# Fitting a helical minibinder to a glycerol-3-phosphate responsive antiterminator

A methionine stood out from a surface loop of the target, its flexible, greasy side chain resting against two helices of an 83-residue minibinder. That target was the glycerol-3-phosphate responsive antiterminator from Tissierellia, or possibly one domain of it.

The target sequence: MNSFFDKISTNPIIASINSLEKLDIALTSPCEIIFLMTGNIFNLKEISSKVALANKSLYIYIDLIDGFSKDTWGLEYIIKNIQLDGIITSKENLVKLSKDMGVFTIFRMFIPDSKALKQGLDFIKTNHPHGIEILPAPMTKVIQKISNEIQIPIIASGLVMDLIDVNNILDAGALAISTSNENLWYLNFTTKE

The starting binder: GALEEFLDAAEEVMEIYAAGDDDEERFNESLIRLDSALFDYLDAINNSDLSEEEKEARRRALKAFLQGLREWIVAVGEARANQ

Predicted structure:
Amino acid sequence: MNSFFDKISTNPIIASINSLEKLDIALTSPCEIIFLMTGNIFNLKEISSKVALANKSLYIYIDLIDGFSKDTWGLEYIIKNIQLDGIITSKENLVKLSKDMGVFTIFRMFIPDSKALKQGLDFIKTNHPHGIEILPAPMTKVIQKISNEIQIPIIASGLVMDLIDVNNILDAGALAISTSNENLWYLNFTTKE
Amino acid sequence: GALEEFLDAAEEVMEIYAAGDDDEERFNESLIRLDSALFDYLDAINNSDLSEEEKEARRRALKAFLQGLREWIVAVGEARANQ
């Protein structure tokens, strides 16, 4: 199984899926990682199987998966029955639970102001998620502040329009970018080698 | 069309955020909707019969709108933090 870090070193653009009609397009793209932002108890296993067959990694935003309780019961069912490489959640208690279950855990946070930033940093320093996803992505000063304060993988998410945005976000210290913009899925990050 | 859907999604984000609703799931869904609508509108611009100059003008206007939305979000958040 490829690690999260090996895959983003190959391609730092993550395909964010918020409409299932776009899954097949993402699976044929250069993106190595899928962030699943939709799904339900009827289709989650089939989605997972498709991603695995495409040799891509799957991270599930469990807060938005319908038909499962947002607690220990729902989380344990998904982790035990769905082939996945990690979970994403904005719920602090689910970060703690998924880490206790040994699952790669991404803490998703919205940081519009200095109070949210302080609270987020305090949570990260206490609970040590494996990575964080920050939205909206073009807030490069926030990314810089977090990158300077703690050593944690930062994924920037949402409202990314073009390559200029991508470059500014990566320059600010984000390790990867999660986007539903299909045009960005095909950006070429090849080295000269 | 795609522009109207984008503006509706942006309005929803603003309405939910302005309300101060503590329903994180609802707010996160609104942001995902906005991001998806952004892509649909960009795709509509790119596939239109407009000249490349007109397409670039539309993309520039969209980037400015998103800048304004981000600035508005920060302003509301800082106002709340100061209360």

Every structure and binding outcome here was predicted by computer, and none was measured in a lab. Each design was compared with the parent sequence, meaning the best one up to that point.

The methionine was the target's Met161, which met binder helices 2 and 3. Helix 2 also ran past the target's Leu159, Ser180 and Leu64, while all three helices gathered around its Phe110.

## Helix 2 and the target's Leu159 and Ser180 loops

The first design was D35E+R70K. The binder's Asp35, on helix 2, hydrogen-bonded to the target's Ser180 and the backbone of Leu159, while Arg70, on helix 3, lay against the target's Pro138. The pair seemed to leave predicted affinity about where it was, and the parent sequence stayed. Glu35 kept the hydrogen bonds and touched the target's Gly158, and Lys70 still met Pro138. Both swaps preserved charge, which probably explained the small effect.

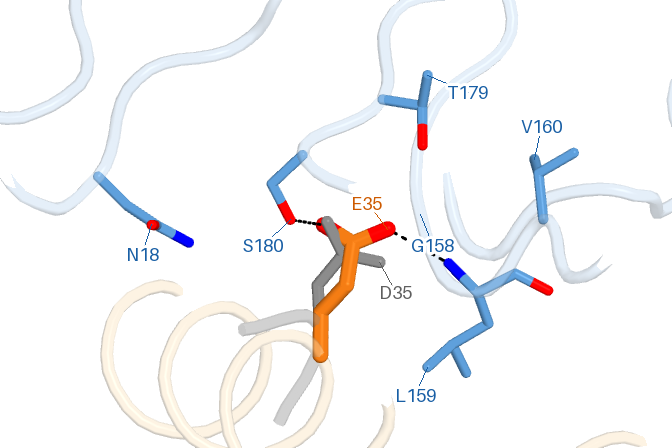
D35E near Gly158, Leu159 and Ser180, with the old side chain in gray, the new one in orange and target residues in blue. Only one of the repeated predictions is pictured each time, with dashes for its possible hydrogen bonds; only those that persist from model to model count as bonds in the text.

D35L+L62F changed the same aspartate along with Leu62, a helix 3 residue resting on the target's Met161. If these swaps were made, the prediction ran, binding would be severely compromised. No reliable bound structure emerged. A leucine side chain cannot make the aspartate's hydrogen bonds, and phenylalanine may have crowded the methionine, but the two effects could not be separated.

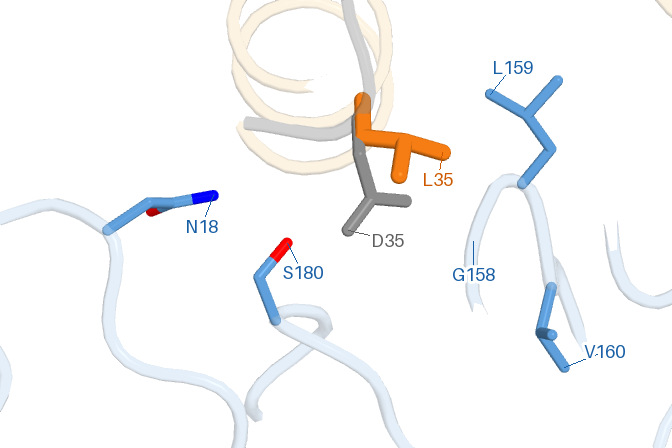
D35L laid onto the parent's pose, beside the target's Leu159, Val160 and Ser180.

L42F+V74L enlarged two nonpolar binder residues. Leu42 touched the target's Met161, and Val74 only grazed its Pro112 and Met139. The pair likely made a looser binder than the parent sequence, by the computed ranking. The pose was too uncertain to show why, though extra bulk at either site was a possible cause.

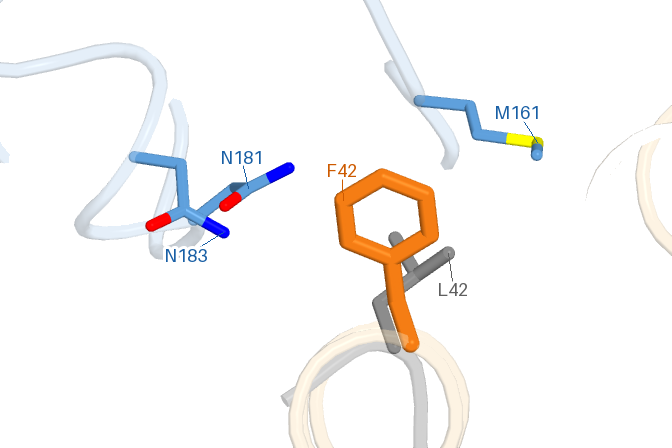
L42F beside the target's Met161, Asn181 and Asn183.

L31K+L62F replaced two binder leucines, which sat against the target's Leu135 and Met161 respectively. The predicted affinity trailed far behind that of the parent sequence, and the binder could not be placed with confidence. Burying a lysine's charge against a leucine would plausibly be costly. However, Phe62 had now appeared in two large losses and could have contributed to both.

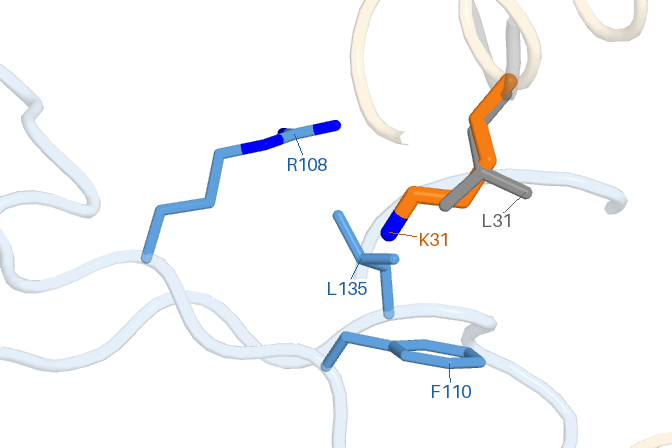
L31K laid onto the parent's pose, near the target's Arg108, Phe110 and Leu135.

F39Y added a hydroxyl to the binder's Phe39, a helix 2 ring leaning on the target's Asn181. After this swap, the binder showed a gain in predicted affinity, and the design became the parent sequence. Tyr39 hydrogen-bonded to the target's backbone at Leu159 and Val160 and nestled against Val160, Ser180 and Asn181. The hydroxyl apparently found polar backbone partners while the ring kept its packing role.

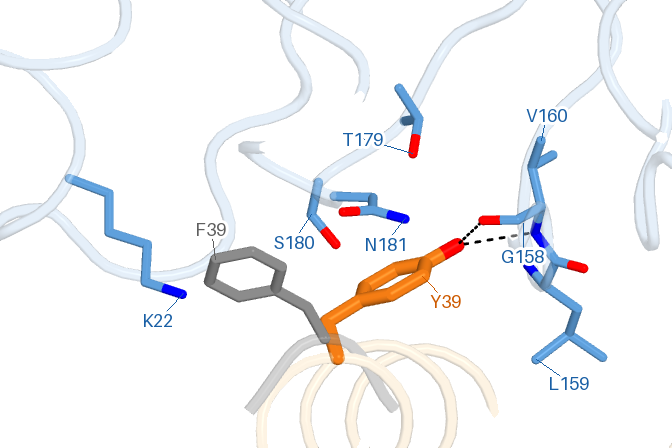
F39Y among the target's Leu159, Val160, Ser180 and Asn181.

D35H changed only the binder aspartate that linked the target's Leu159 backbone and Ser180. It seemed to leave predicted affinity far lower, with no dependable pose to inspect. Glutamate had been tolerated here, whereas the leucine and histidine designs both fell sharply. Together they suggested that this spot suited a carboxylate, a good acceptor for hydrogen bonds from backbone amides and serine hydroxyls.

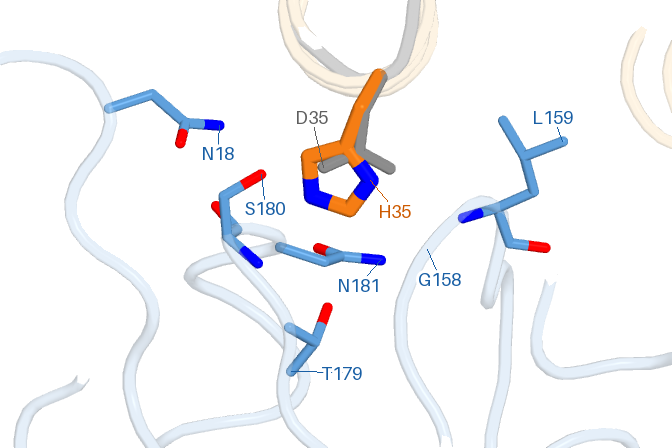
D35H laid onto the parent's pose, beside the target's Gly158, Leu159 and Ser180.

## Around the target's Met161 and Pro138

K63S shortened a lysine on binder helix 3 that lay along the target's Met161 and formed salt bridges with Asp162 and Asp165. With this swap, modelled binding would probably be compromised. Ser63 still touched Met161, but the salt bridges were gone. Elsewhere, the binder's Tyr39 lost its hydrogen bond to the target's Leu159, Ile73 its contact with Phe110, and Glu78 a hydrogen bond to Ser114. The charge pairing may therefore have helped seat the whole binder.

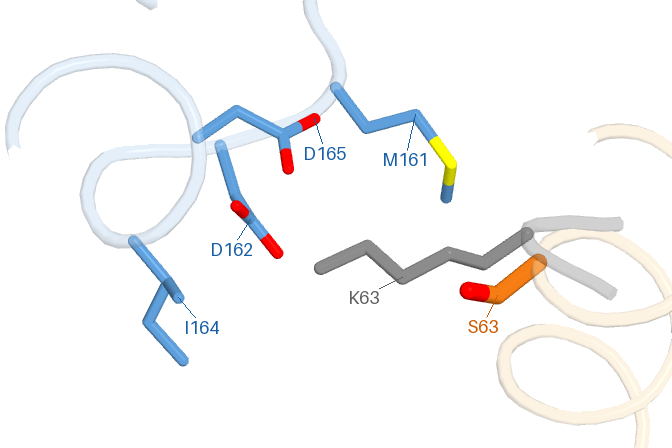
K63S facing the target's Met161, Asp162 and Asp165.

L38Y put an aromatic ring at the binder's Leu38, which pressed on the target's Leu159 from helix 2. The prediction was for a much looser binder than the parent sequence. No trustworthy pose was available, but a larger side chain with a polar tip may not have fitted this leucine-to-leucine contact.

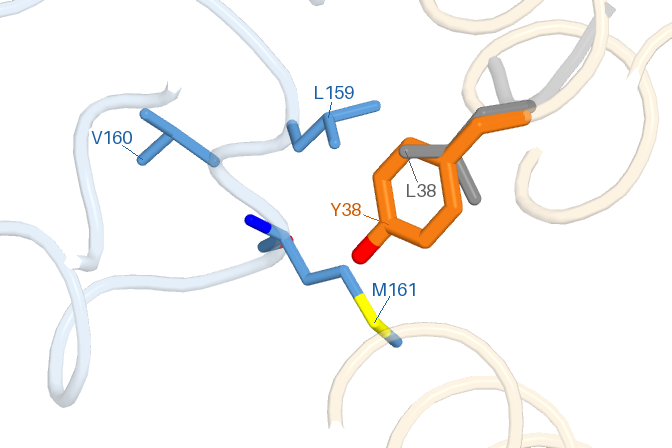
L38Y laid onto the parent's pose, against the target's Leu159, Val160 and Met161.

R70V exchanged the binder arginine, by then lying on the target's Pro138 and Met139, for a small branched residue. The computed affinity far exceeded that of the parent sequence, and the swap was carried forward. Val70 only brushed those two residues. Farther away, the binder's Glu25 gained a salt bridge with the target's Lys91, and Glu78 lost its hydrogen bonding to the target's Ser114. These contacts did not readily explain so large a gain. Perhaps the nonpolar patch disfavored a long, charged neighbor, which would also fit the lack of change in the design carrying Lys70.

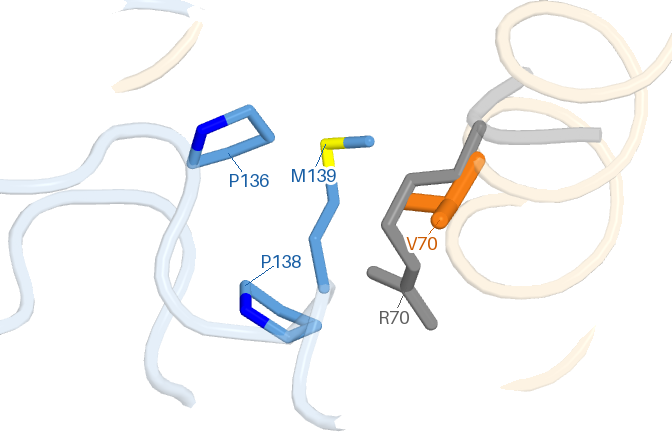
R70V beside the target's Pro136, Pro138 and Met139.

K63Y returned to the binder lysine that crossed the target's Met161 to pair with Asp162 and Asp165. After the swap, the binder showed a large loss in predicted affinity. Tyr63 kept the methionine contact but could form no salt bridges. With both a small and a large neutral residue faring worse, the positive charge looked like the important feature.

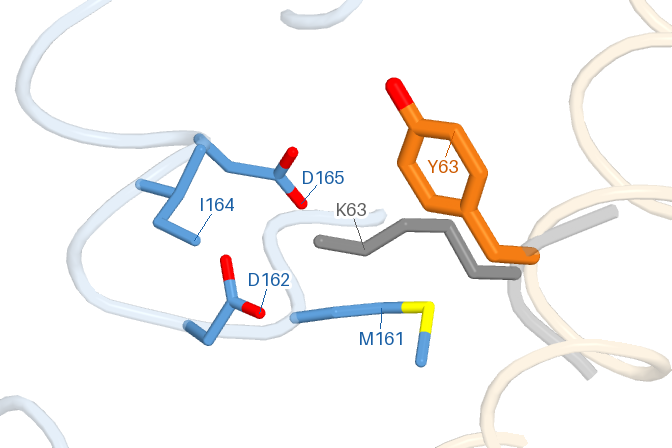
K63Y facing the target's Met161, Asp162, Ile164 and Asp165.

## The edge by the target's Leu64

E25W replaced the glutamate early in binder helix 2 that paired with the target's Lys91. It appeared to leave predicted affinity roughly unchanged and was not kept. Trp25 lay against the target's Asp63 and Leu64 instead, so new packing may have offset the lost salt bridge.

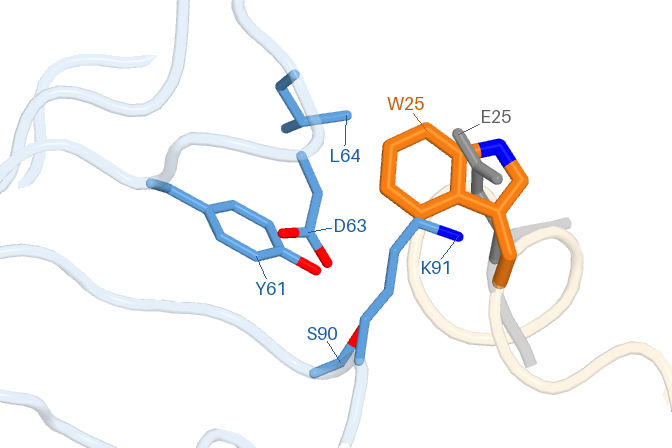
E25W near the target's Asp63, Leu64 and Lys91.

E29R+L62I altered the binder's Glu29, which touched the target's Leu64, and its Leu62, on the target's Met161. With both swaps made, binding was expected to improve, and this design became the parent sequence. Arg29 and Ile62 kept the same partners. The binder's Val70 settled onto the target's Met139, while Glu25 traded its Lys91 salt bridge for contact with Leu64. A positive charge plausibly suited a target loop carrying Asp63 and Asp66, but neither swap was tested alone, so the credit stayed with the pair.

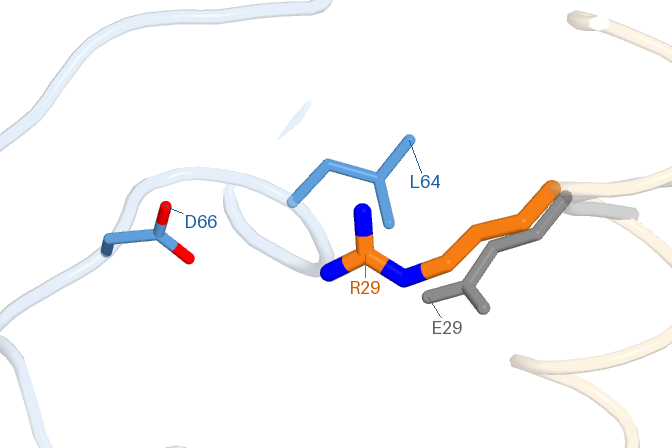
E29R beside the target's Leu64 and Asp66.

## The nonpolar surface from the target's Phe110 to Met161

L31F enlarged the binder leucine that rested on the target's Leu135. In the prediction, it made the binder neither clearly tighter nor looser, so leucine stayed. Phe31 reached the target's Pro136 and Leu159 as well as Leu135. There seemed to be room for a larger nonpolar group, although the wider contact brought no evident benefit.

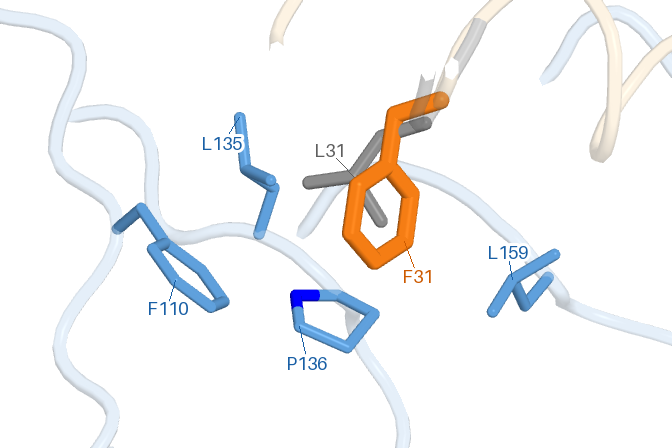
L31F among the target's Phe110, Leu135, Pro136 and Leu159.

V13W changed a valine on binder helix 1 that had no consistent contact with the target. The predicted affinity it conferred exceeded that of the parent sequence, and the swap was kept. Trp13 lay against the target's Phe110, which the binder's Tyr17 and Phe27 also touched. The large indole probably spanned a gap that valine could not, extending an aromatic cluster.

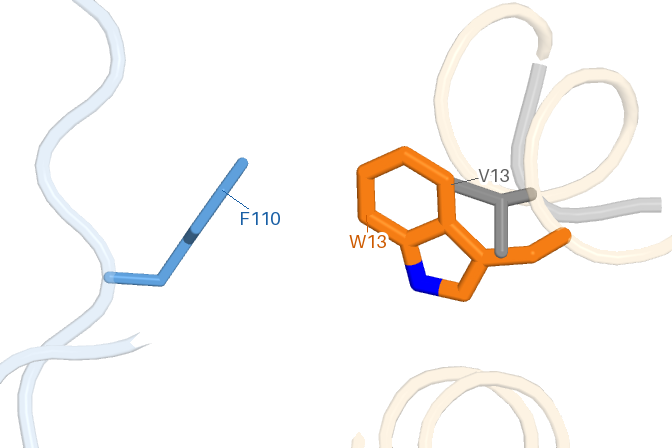
V13W beside the target's Phe110.

I62V trimmed a carbon from the binder's Ile62, which sat on the target's Met161. Afterward, the binder showed near parity in predicted affinity with the parent sequence, which kept its isoleucine. Val62 still reached Met161, suggesting that a modest aliphatic side chain was enough.

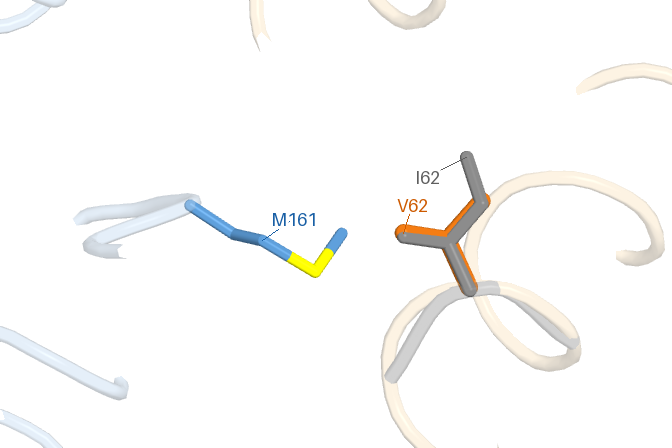
I62V beside the target's Met161.

## The whole interface

The best design overall carried V13W+E29R+F39Y+L62I+R70V. It was predicted to bind far better than the starting binder, and its interface was modelled with confidence.

Its sequence: GALEEFLDAAEEWMEIYAAGDDDEERFNRSLIRLDSALYDYLDAINNSDLSEEEKEARRRAIKAFLQGLVEWIVAVGEARANQ

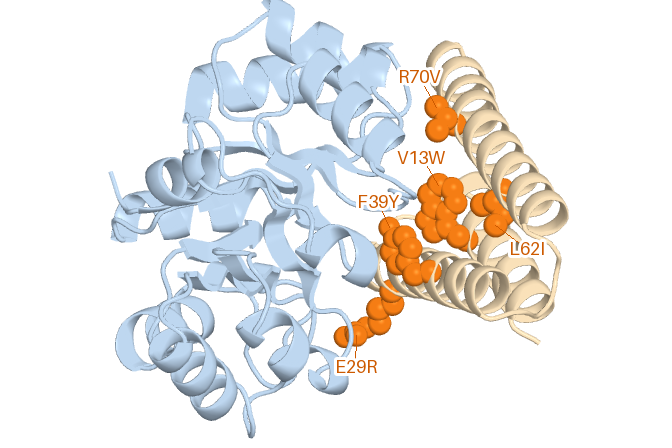
The whole final complex, with the target in pale blue, the binder in pale orange and side chains that differ from the start as orange spheres.

The predictions favored a binder with well-placed polar anchors. A carboxylate at position 35 and a tyrosine at 39 engaged the target's Leu159 and Ser180 loops, and a positive charge at 63 met its Asp162 and Asp165. In the final complex, the binder's Arg29 also formed a salt bridge with the target's Asp66, though its separate contribution was unknown.

Around those anchors, the predictions favored nonpolar side chains sized to their sites. That meant aliphatic residues at binder positions 38, 42 and 62 around the target's Leu159 and Met161, leucine or phenylalanine at 31 against Leu135, a small valine at 70 beside Pro138, and a tryptophan at 13 to reach Phe110.

The clearest things to avoid were giving up the acid at binder position 35, removing the charge at 63, placing tyrosine at 38 and keeping a long, charged residue at 70. Lysine at 31, phenylalanine at 42 or 62, and leucine at 74 were also suspect, but each was seen only alongside another swap.